# Side-chain substitutions in a minibinder against a Bergeyella Nudix protein

The target was a Nudix hydrolase domain-containing protein from Bergeyella zoohelcum, and the sequence used may represent a single domain of it. Its binding site was formed mostly by loops and strands, with exposed aromatic side chains lying among charged ones. All structures and binding outcomes described here came from computation, and none was measured.

Target sequence: MKNIPHQFSIRVYGCAVKDSHVLVSHEHYQGSYFTKFPGGGVEFGEGLHDALIREWKEEMGLDISIQAHFYTQDFFQSSAFDATVQIVTVYYLVDILNEKQLEILDHRLQEVRWLPISSENPMTFPVDQLVLEKLKSTFLL

Starting binder sequence: SMAIEIASMMEYFDDLAMQSGLTKEQRKEFLKKLDELISQFAKLVSDNNLTEEEFEKKKQEYKEELNKVFDEIKNQ

This is the structural model for those sequences.
């Protein structure tokens, strides 16, 4: 390894599972389209649960109840933009408390939809692809 | 892959904005400029068939501009 990262990016995501579907978001920037689990970065001074609750409220107006830890990225990953940044991602299973109040509040979100967990894997980022495969193993038998 | 690097660049600066002790107003101002510059960069990449070397050079230019904008806002 030629460069050793010297800062962390800690990111937290939620998997809301209902009727063999999981909620995903679609984000876009001028012709580039990304399918992700909703969530984002952890701020100094907040815990992982608080960060996830904040992100879902800010992006979609959704209140959530965190049900369980699901997965924490257990392999090394640097940022595709800056190799001095090491990425750690954490995923929780969540329940949505106010689904009928869903609205797109973050201008970076194009849409939010329920993805059949059985779908051919549409996730853009490798860690999200891995998490969807784990959801298949957990919720589809 | 250029699209993934641009998305990662945006995430990098999102983190910077959230972790640097900016006021709510400073953060909102920076995030607005971040969106403008990242959209500009993404459009340039979408509209052109850049070589890896050309992309890397442009990426560095936008990184430098974003760092400059961040410093200006932080010091207000």
């Amino acid at each position: 390894m030629k460069n050793i990262p010297h800062q962390f990016s800690i990111r937290v995501y939620g998997c809301a599972v209902k009727d063999s579907h999981v909620l995903v978001s679609h984000e876009h920037y001028q012709g580039s389209y990304f399918t992700k689990f909703p969530g984002g970065g952890v701020e100094f001074g907040e815990g992982l649960h608080d960060a996830l609750i904040r992100e879902w409220k800010e992006e979609m107006g959704l209140d959530i109840s965190i049900q369980a830890h699901f997965y924490t990225q257990d392999f090394f990953q640097s940022s595709a933009f800056d190799a001095t940044v090491q990425i750690v991602t954490v995923y929780y299973l969540v329940d949505i408390l106010n689904e009928k109040q869903l609205e797109i509040l973050d201008h970076r979100l194009q849409e939010v939809r329920w993805l059949p967990i059985s779908s051919e894997n549409p996730m853009t980022f490798p860690v999200d692809q891995l998490v969807l495969e784990k959801l298949k193993s957990t919720f589809l038998l | 892959s250029m699209a993934i690097e641009i998305a990662s660049m945006m995430e990098y600066f999102d983190d910077l904005a959230m972790q640097s002790g900016l006021t709510k107003e400073q953060r909102k101002e920076f995030l607005k400029k971040l969106d403008e510059l990242i959209s500009q960069f993404a459009k340039l990449v979408s509209d052109n068939n850049l070589t890896e070397e050309e992309f890397e050079k442009k990426k560095q230019e936008y990184k430098e501009e974003l760092n400059k904008v961040f410093d200006e806002i932080k010091n207000q």

The binder was a 76-residue protein with three helices. Helix 1 ran across the site, meeting the target's F34, F125 and F81 and pairing acidic side chains with its R11, K36 and R108. Helix 2 reached the target's Y29, Q30, E43, H107 and R108, while helix 3 approached F81. Each mutant was compared with the parent sequence, meaning the best design up to that point. Substitutions always refer to the binder.

## Helix 1 beside the target's A80 and F81

E5D was predicted to impair binding. The binder's E5 had rested against the target's A80, whereas aspartate only grazed A80 and F81. The charge was unchanged, so the likely cost was the missing methylene group, which shortened the side chain's reach. Aspartate is also less comfortable in a helix than glutamate. The parent sequence kept E5.

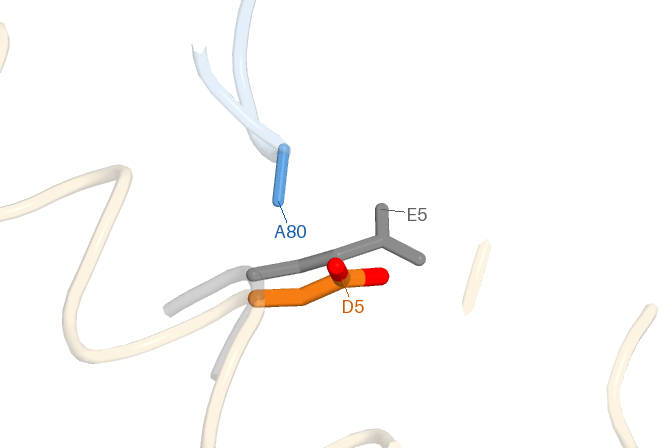
Close-up of E5D beside the target's A80, with the old side chain in gray, the new one in orange and target residues in blue. These views use one predicted model apiece and draw its polar contacts as dashes; the text counts only contacts that most of the models share.

With M9E, the modelled interaction became much weaker. The binder's M9 had lain against the ring of the target's F81, and the mutant could not be placed reliably on the target at all. No new contacts could therefore be read, but burying a carboxylate against a phenyl ring would plausibly cost hydration without supplying a polar partner. M9 stayed.

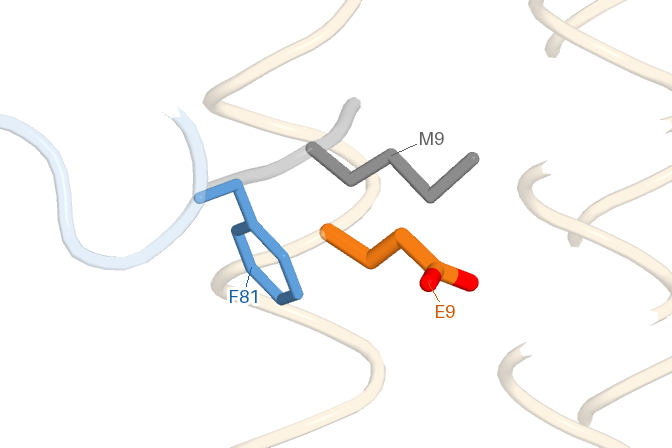
Position 9 of the binder in M9E, shown with the target's F81.

## The loop after helix 1, and helices 2 and 3

The double mutant Q19N/K63R was a better predicted binder. In the binder's loop, Q19 had simply leaned on the target's F44, and asparagine kept that contact while adding a hydrogen bond to the F44 backbone. In helix 3, arginine preserved the lysine's contact with the target's F81 and also formed a salt bridge with D82. Elsewhere, the binder's E11 gained a salt bridge to the target's R11.

Both substitutions thus added a polar interaction to an existing contact, and the gain could not be assigned to either alone. This mutant became the parent sequence.

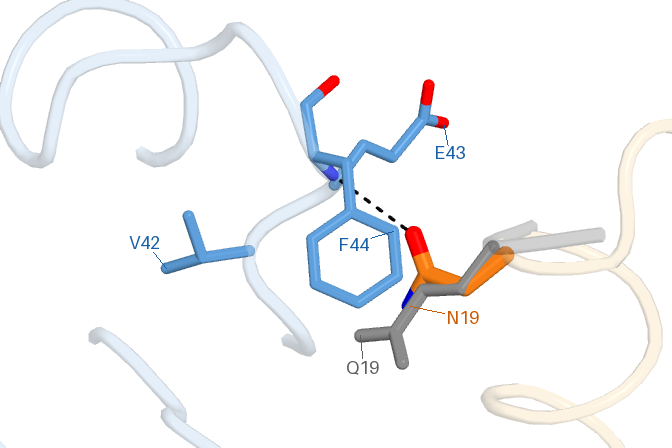
The Q19N substitution with the target's V42, E43 and F44.

S39G/A42W left predicted binding essentially unchanged. Glycine at binder position 39, like serine before it, only brushed the target's Q30. Tryptophan at 42 extended the alanine's contact with the target's Y29 to include Q30 and F34. The extra surface may have been worth little, or its benefit may have been offset by placing a flexible glycine in helix 2. Neither substitution was carried forward.

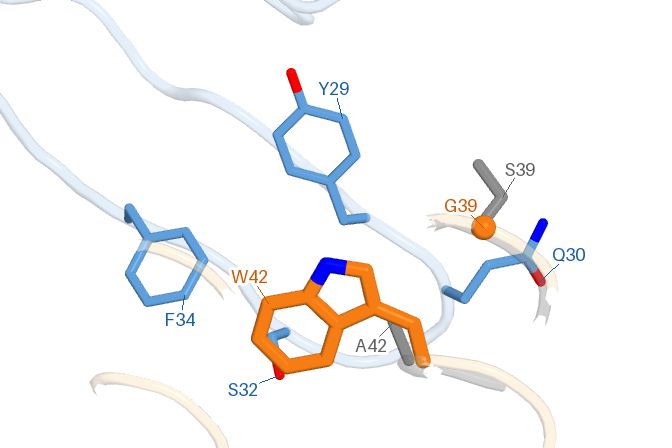
A42W and S39G, drawn with the target's Y29, Q30, S32 and F34.

R63D weakened the modelled interaction. Aspartate still touched the target's F81, but the salt bridge to D82 disappeared, as did the one between the binder's E11 and the target's R11. Putting a negative charge near D82 probably turned an attraction into a repulsion. This supported keeping R63, though it did not show how much arginine had offered over the original lysine.

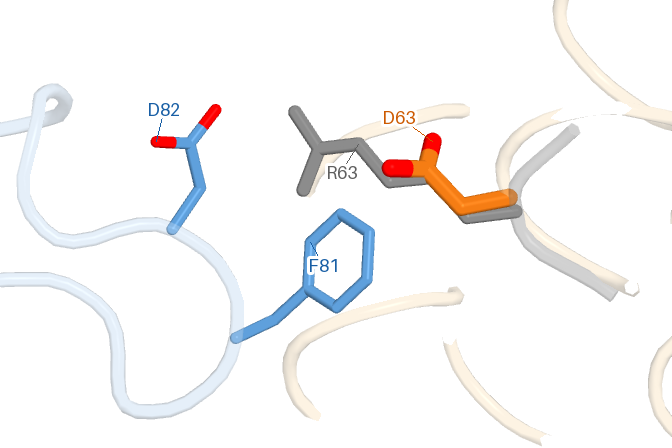
R63D next to the target's F81 and D82.

S39D, in helix 2, was predicted to improve binding. Where serine had made only glancing contact with the target's Q30, aspartate formed a salt bridge with R108, and the neighbouring binder residue I38 settled against the target's Y29. A nearly idle position had acquired a charged partner, which may also have seated the helix more closely. D39 joined N19 and R63 in the parent sequence.

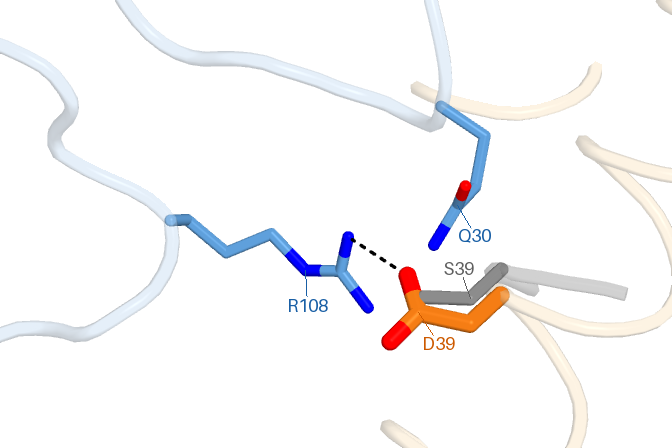
The S39D substitution with the target's Q30 and R108.

## Along helix 1 and its loop

M10I/N19F gave a poorer predicted binder. The binder's M10 had spanned the target's Y29 and R108, but isoleucine reached only Y29. Phenylalanine at 19 still lay against the target's E43 and F44, yet its side chain could not make asparagine's hydrogen bond to the F44 backbone. Either loss could have been responsible, and the parent sequence was retained.

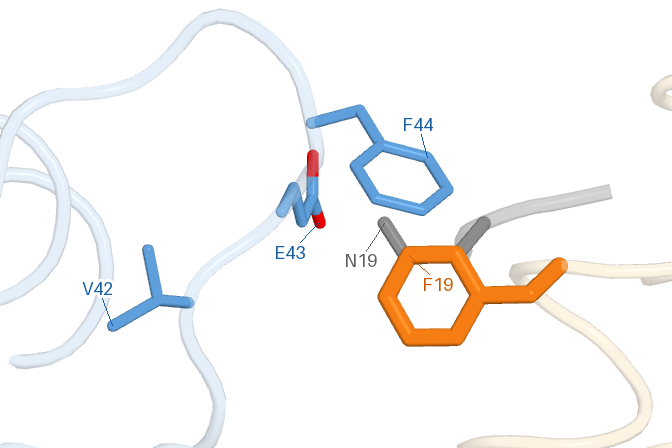
N19F beside the target's V42, E43 and F44.

M10L/F13I was predicted to impair binding severely. Leucine at 10 kept the contact with the target's R108 but exchanged Y29 for F34. The binder's F13 had met the target's F81, whereas isoleucine found no consistent partner.

The rest of the interface shifted too. In helix 3, K59 and R63 gained hydrogen bonds to the backbone of the target's A80 and F81, respectively, and R63 pressed against D82. Meanwhile the binder's E5 lost A80, A42 lost Y29, and D35 lost its salt bridge to R108. Removing the ring at 13 may have unsettled the binder's seating, although a contribution from M10L could not be excluded. Both substitutions were dropped.

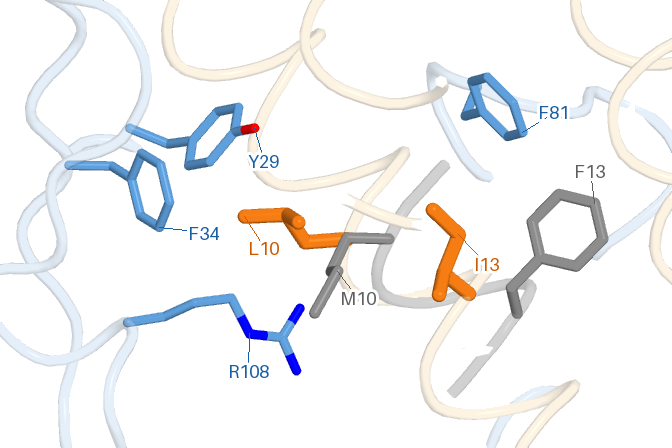
M10L and F13I with the target's Y29, F34, F81 and R108.

The modelled interaction grew stronger with M18R. Methionine at the end of helix 1 had lain along the target's E43 without answering its charge. Arginine kept that contact and added salt bridges to the target's E43 and E58. It also came close to the target's R54, a like charge, but attraction to the glutamates apparently outweighed the repulsion. R18 was carried into the parent sequence.

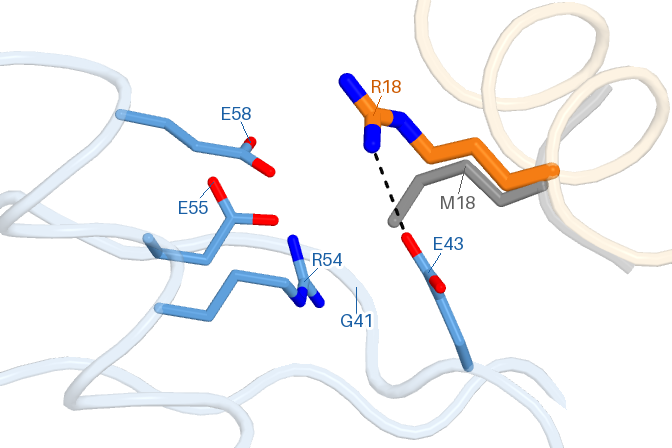
M18R among the target's G41, E43, R54, E55 and E58.

M9I produced a poorer predicted binder. Isoleucine touched the target's F81 just as methionine had, so the local contact did not explain the result. Elsewhere, the binder's I6 gained contact with the target's F34, A7 with F125, and D14 formed a salt bridge to R108. In helix 2, however, D35 lost a backbone hydrogen bond with R108, D39 lost its salt bridge to that residue, and A42 left Y29.

The stiffer, β-branched side chain may have shifted the binder at the expense of helix 2. Taken with M9E, this suggested that position 9 needed a suitable shape as well as nonpolar character. Methionine remained.

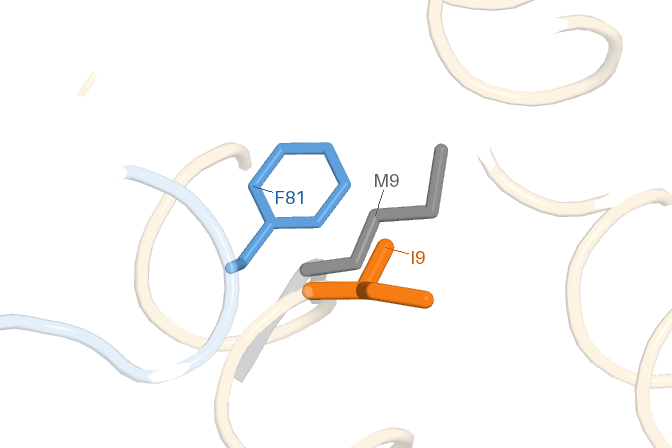
M9I against the target's F81.

## Contacts around the target's F44, F81, R108 and Y29

N19K made no appreciable difference to predicted binding. Lysine stayed against the target's F44, but hydrogen-bonded to the backbone of the target's F8 instead of that of F44. One backbone partner seemed able to replace another, which fitted the poorer outcome of the mutant carrying phenylalanine here without proving the cause. The parent sequence kept N19.

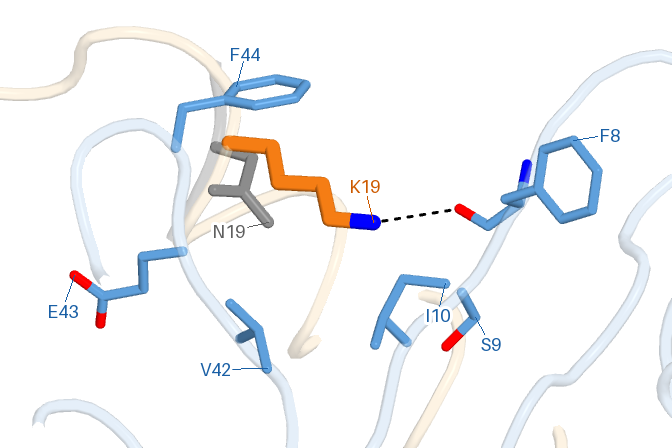
N19K with the target's F8, S9, I10, V42, E43 and F44.

For F13Y, the modelled interaction was about as strong as before. Tyrosine met the target's F81 as phenylalanine had, and its hydroxyl found no new partner on the target. The shared aromatic ring was probably what mattered. F13 was left in place.

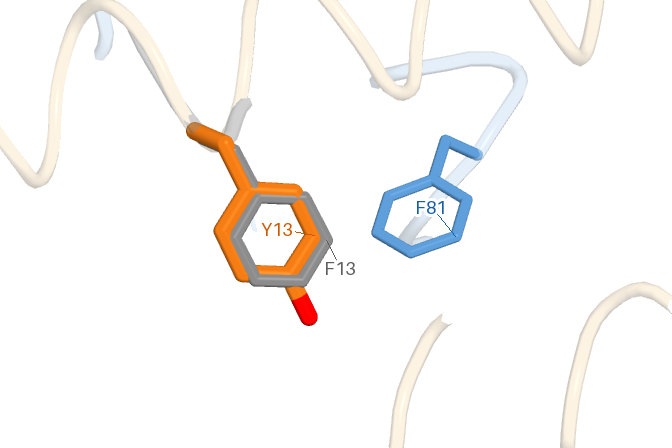
F13Y beside the target's F81.

D35E/I38L was predicted to impair binding. The binder's D35 had nestled against the target's H107 and hydrogen-bonded to it, while engaging R108 through a salt bridge and a backbone hydrogen bond. Glutamate merely skimmed H107. Leucine at 38 failed to hold the isoleucine's contact with the target's Y29, and the binder's D39 lost its salt bridge to R108.

Both substitutions preserved chemical class, so this stretch of helix 2 appeared sensitive to side-chain length and branching. Their separate effects were unknown, and neither was kept.

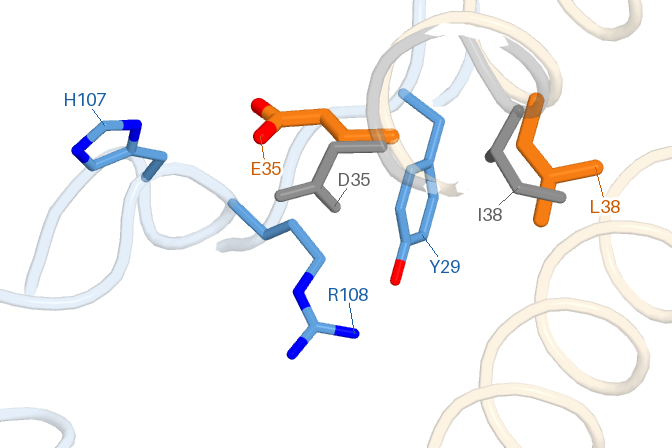
D35E and I38L with the target's Y29, H107 and R108.

A7S was neither a better nor a poorer predicted binder to any clear degree. Serine sat against the target's Y29 and F34 just as alanine had. Its small hydroxyl seemed to be tolerated among the rings without adding anything, and A7 stayed.

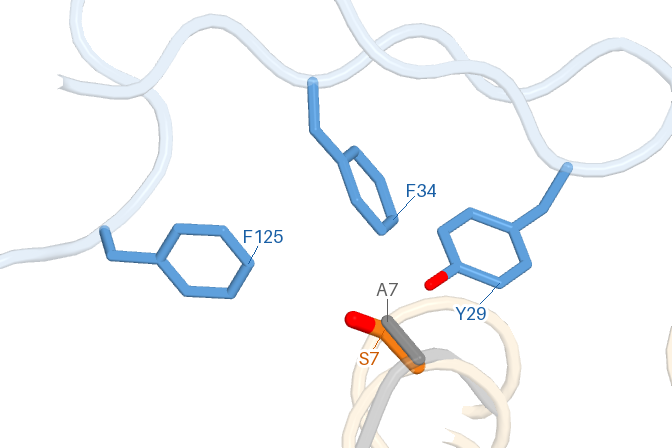
A7S near the target's Y29, F34 and F125.

R18K/D39A made the modelled interaction weaker. Lysine at 18 remained against the target's E43 and near R54, but traded the salt bridges with E43 and E58 for one with E55. Alanine at 39 gave up the salt bridge to the target's R108 and scarcely reached Q30. The binder's D14 picked up a salt bridge to R108, while D35 lost its backbone hydrogen bond there and I38 came away from Y29.

Arginine's broad guanidinium group may span neighbouring carboxylates better than lysine's amine, but the simultaneous loss of D39 could equally have explained the decline. The parent sequence was unchanged.

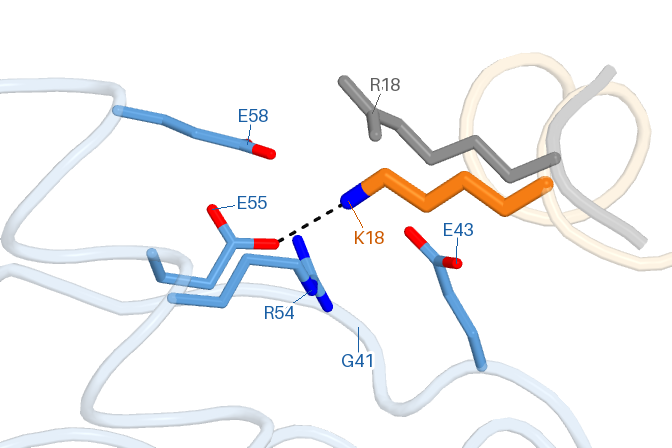
R18K among the target's G41, E43, R54, E55 and E58.

F13K was a far poorer predicted binder. The binder's F13 had contacted the target's F81, and with lysine in its place no dependable bound arrangement emerged. Alongside the neutral F13Y and the large decline with M10L/F13I, this pointed to a need for an aromatic ring at 13. Lysine was not adopted.

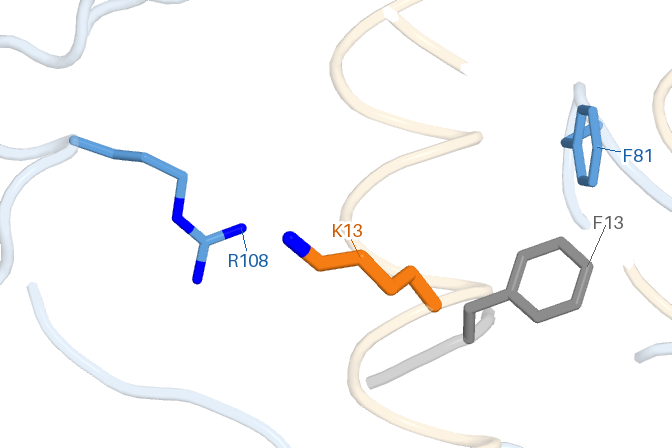
F13K shown with the target's F81 and R108.

## The whole interface

The best design overall was Q19N/K63R/S39D/M18R. It was a far better predicted binder than the starting sequence, and its interface was modelled with confidence.

Final binder sequence: SMAIEIASMMEYFDDLARNSGLTKEQRKEFLKKLDELIDQFAKLVSDNNLTEEEFEKKKQEYREELNKVFDEIKNQ

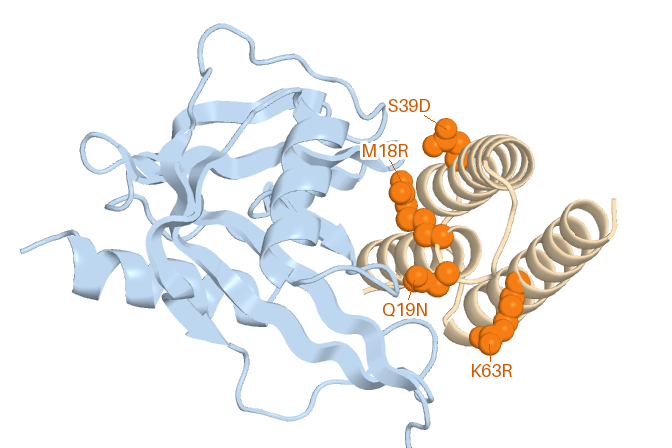
The complete final complex, with the target in pale blue, the binder in pale orange and side chains that differ from the start as orange spheres.

## What the target wants from a binder

The predictions favored a largely nonpolar cradle for the target's F81, built from the binder's S8, M9, Y12 and F13, with K59 and R63 alongside. Position 9 did best with methionine, and position 13 with phenylalanine or tyrosine. Nearby, glutamate at 5 suited the target's A80 better than aspartate. Against the target's Y29 and F34, either alanine or serine served at binder position 7.

Around that cradle, the predictions favored complementary charges. Arginine at binder position 18 faced the target's E43 and E58, arginine at 63 faced D82, and aspartates at 35 and 39 faced R108, with I38 against Y29. The binder's E11 and D15 paired with the target's R11, although neither was varied. At position 19, asparagine and lysine did comparably, each donating a hydrogen bond to the target's backbone.

The predictions argued most strongly against glutamate at binder position 9 and lysine at 13. They also disfavored isoleucine at 9 and aspartate at 63. Replacing M10 and exchanging D35 and I38 for close relatives called for caution, though that evidence came only from double mutants. Overall, the favored binder preserved the fit around the target's F81 and added polar partners where the surrounding target surface offered them.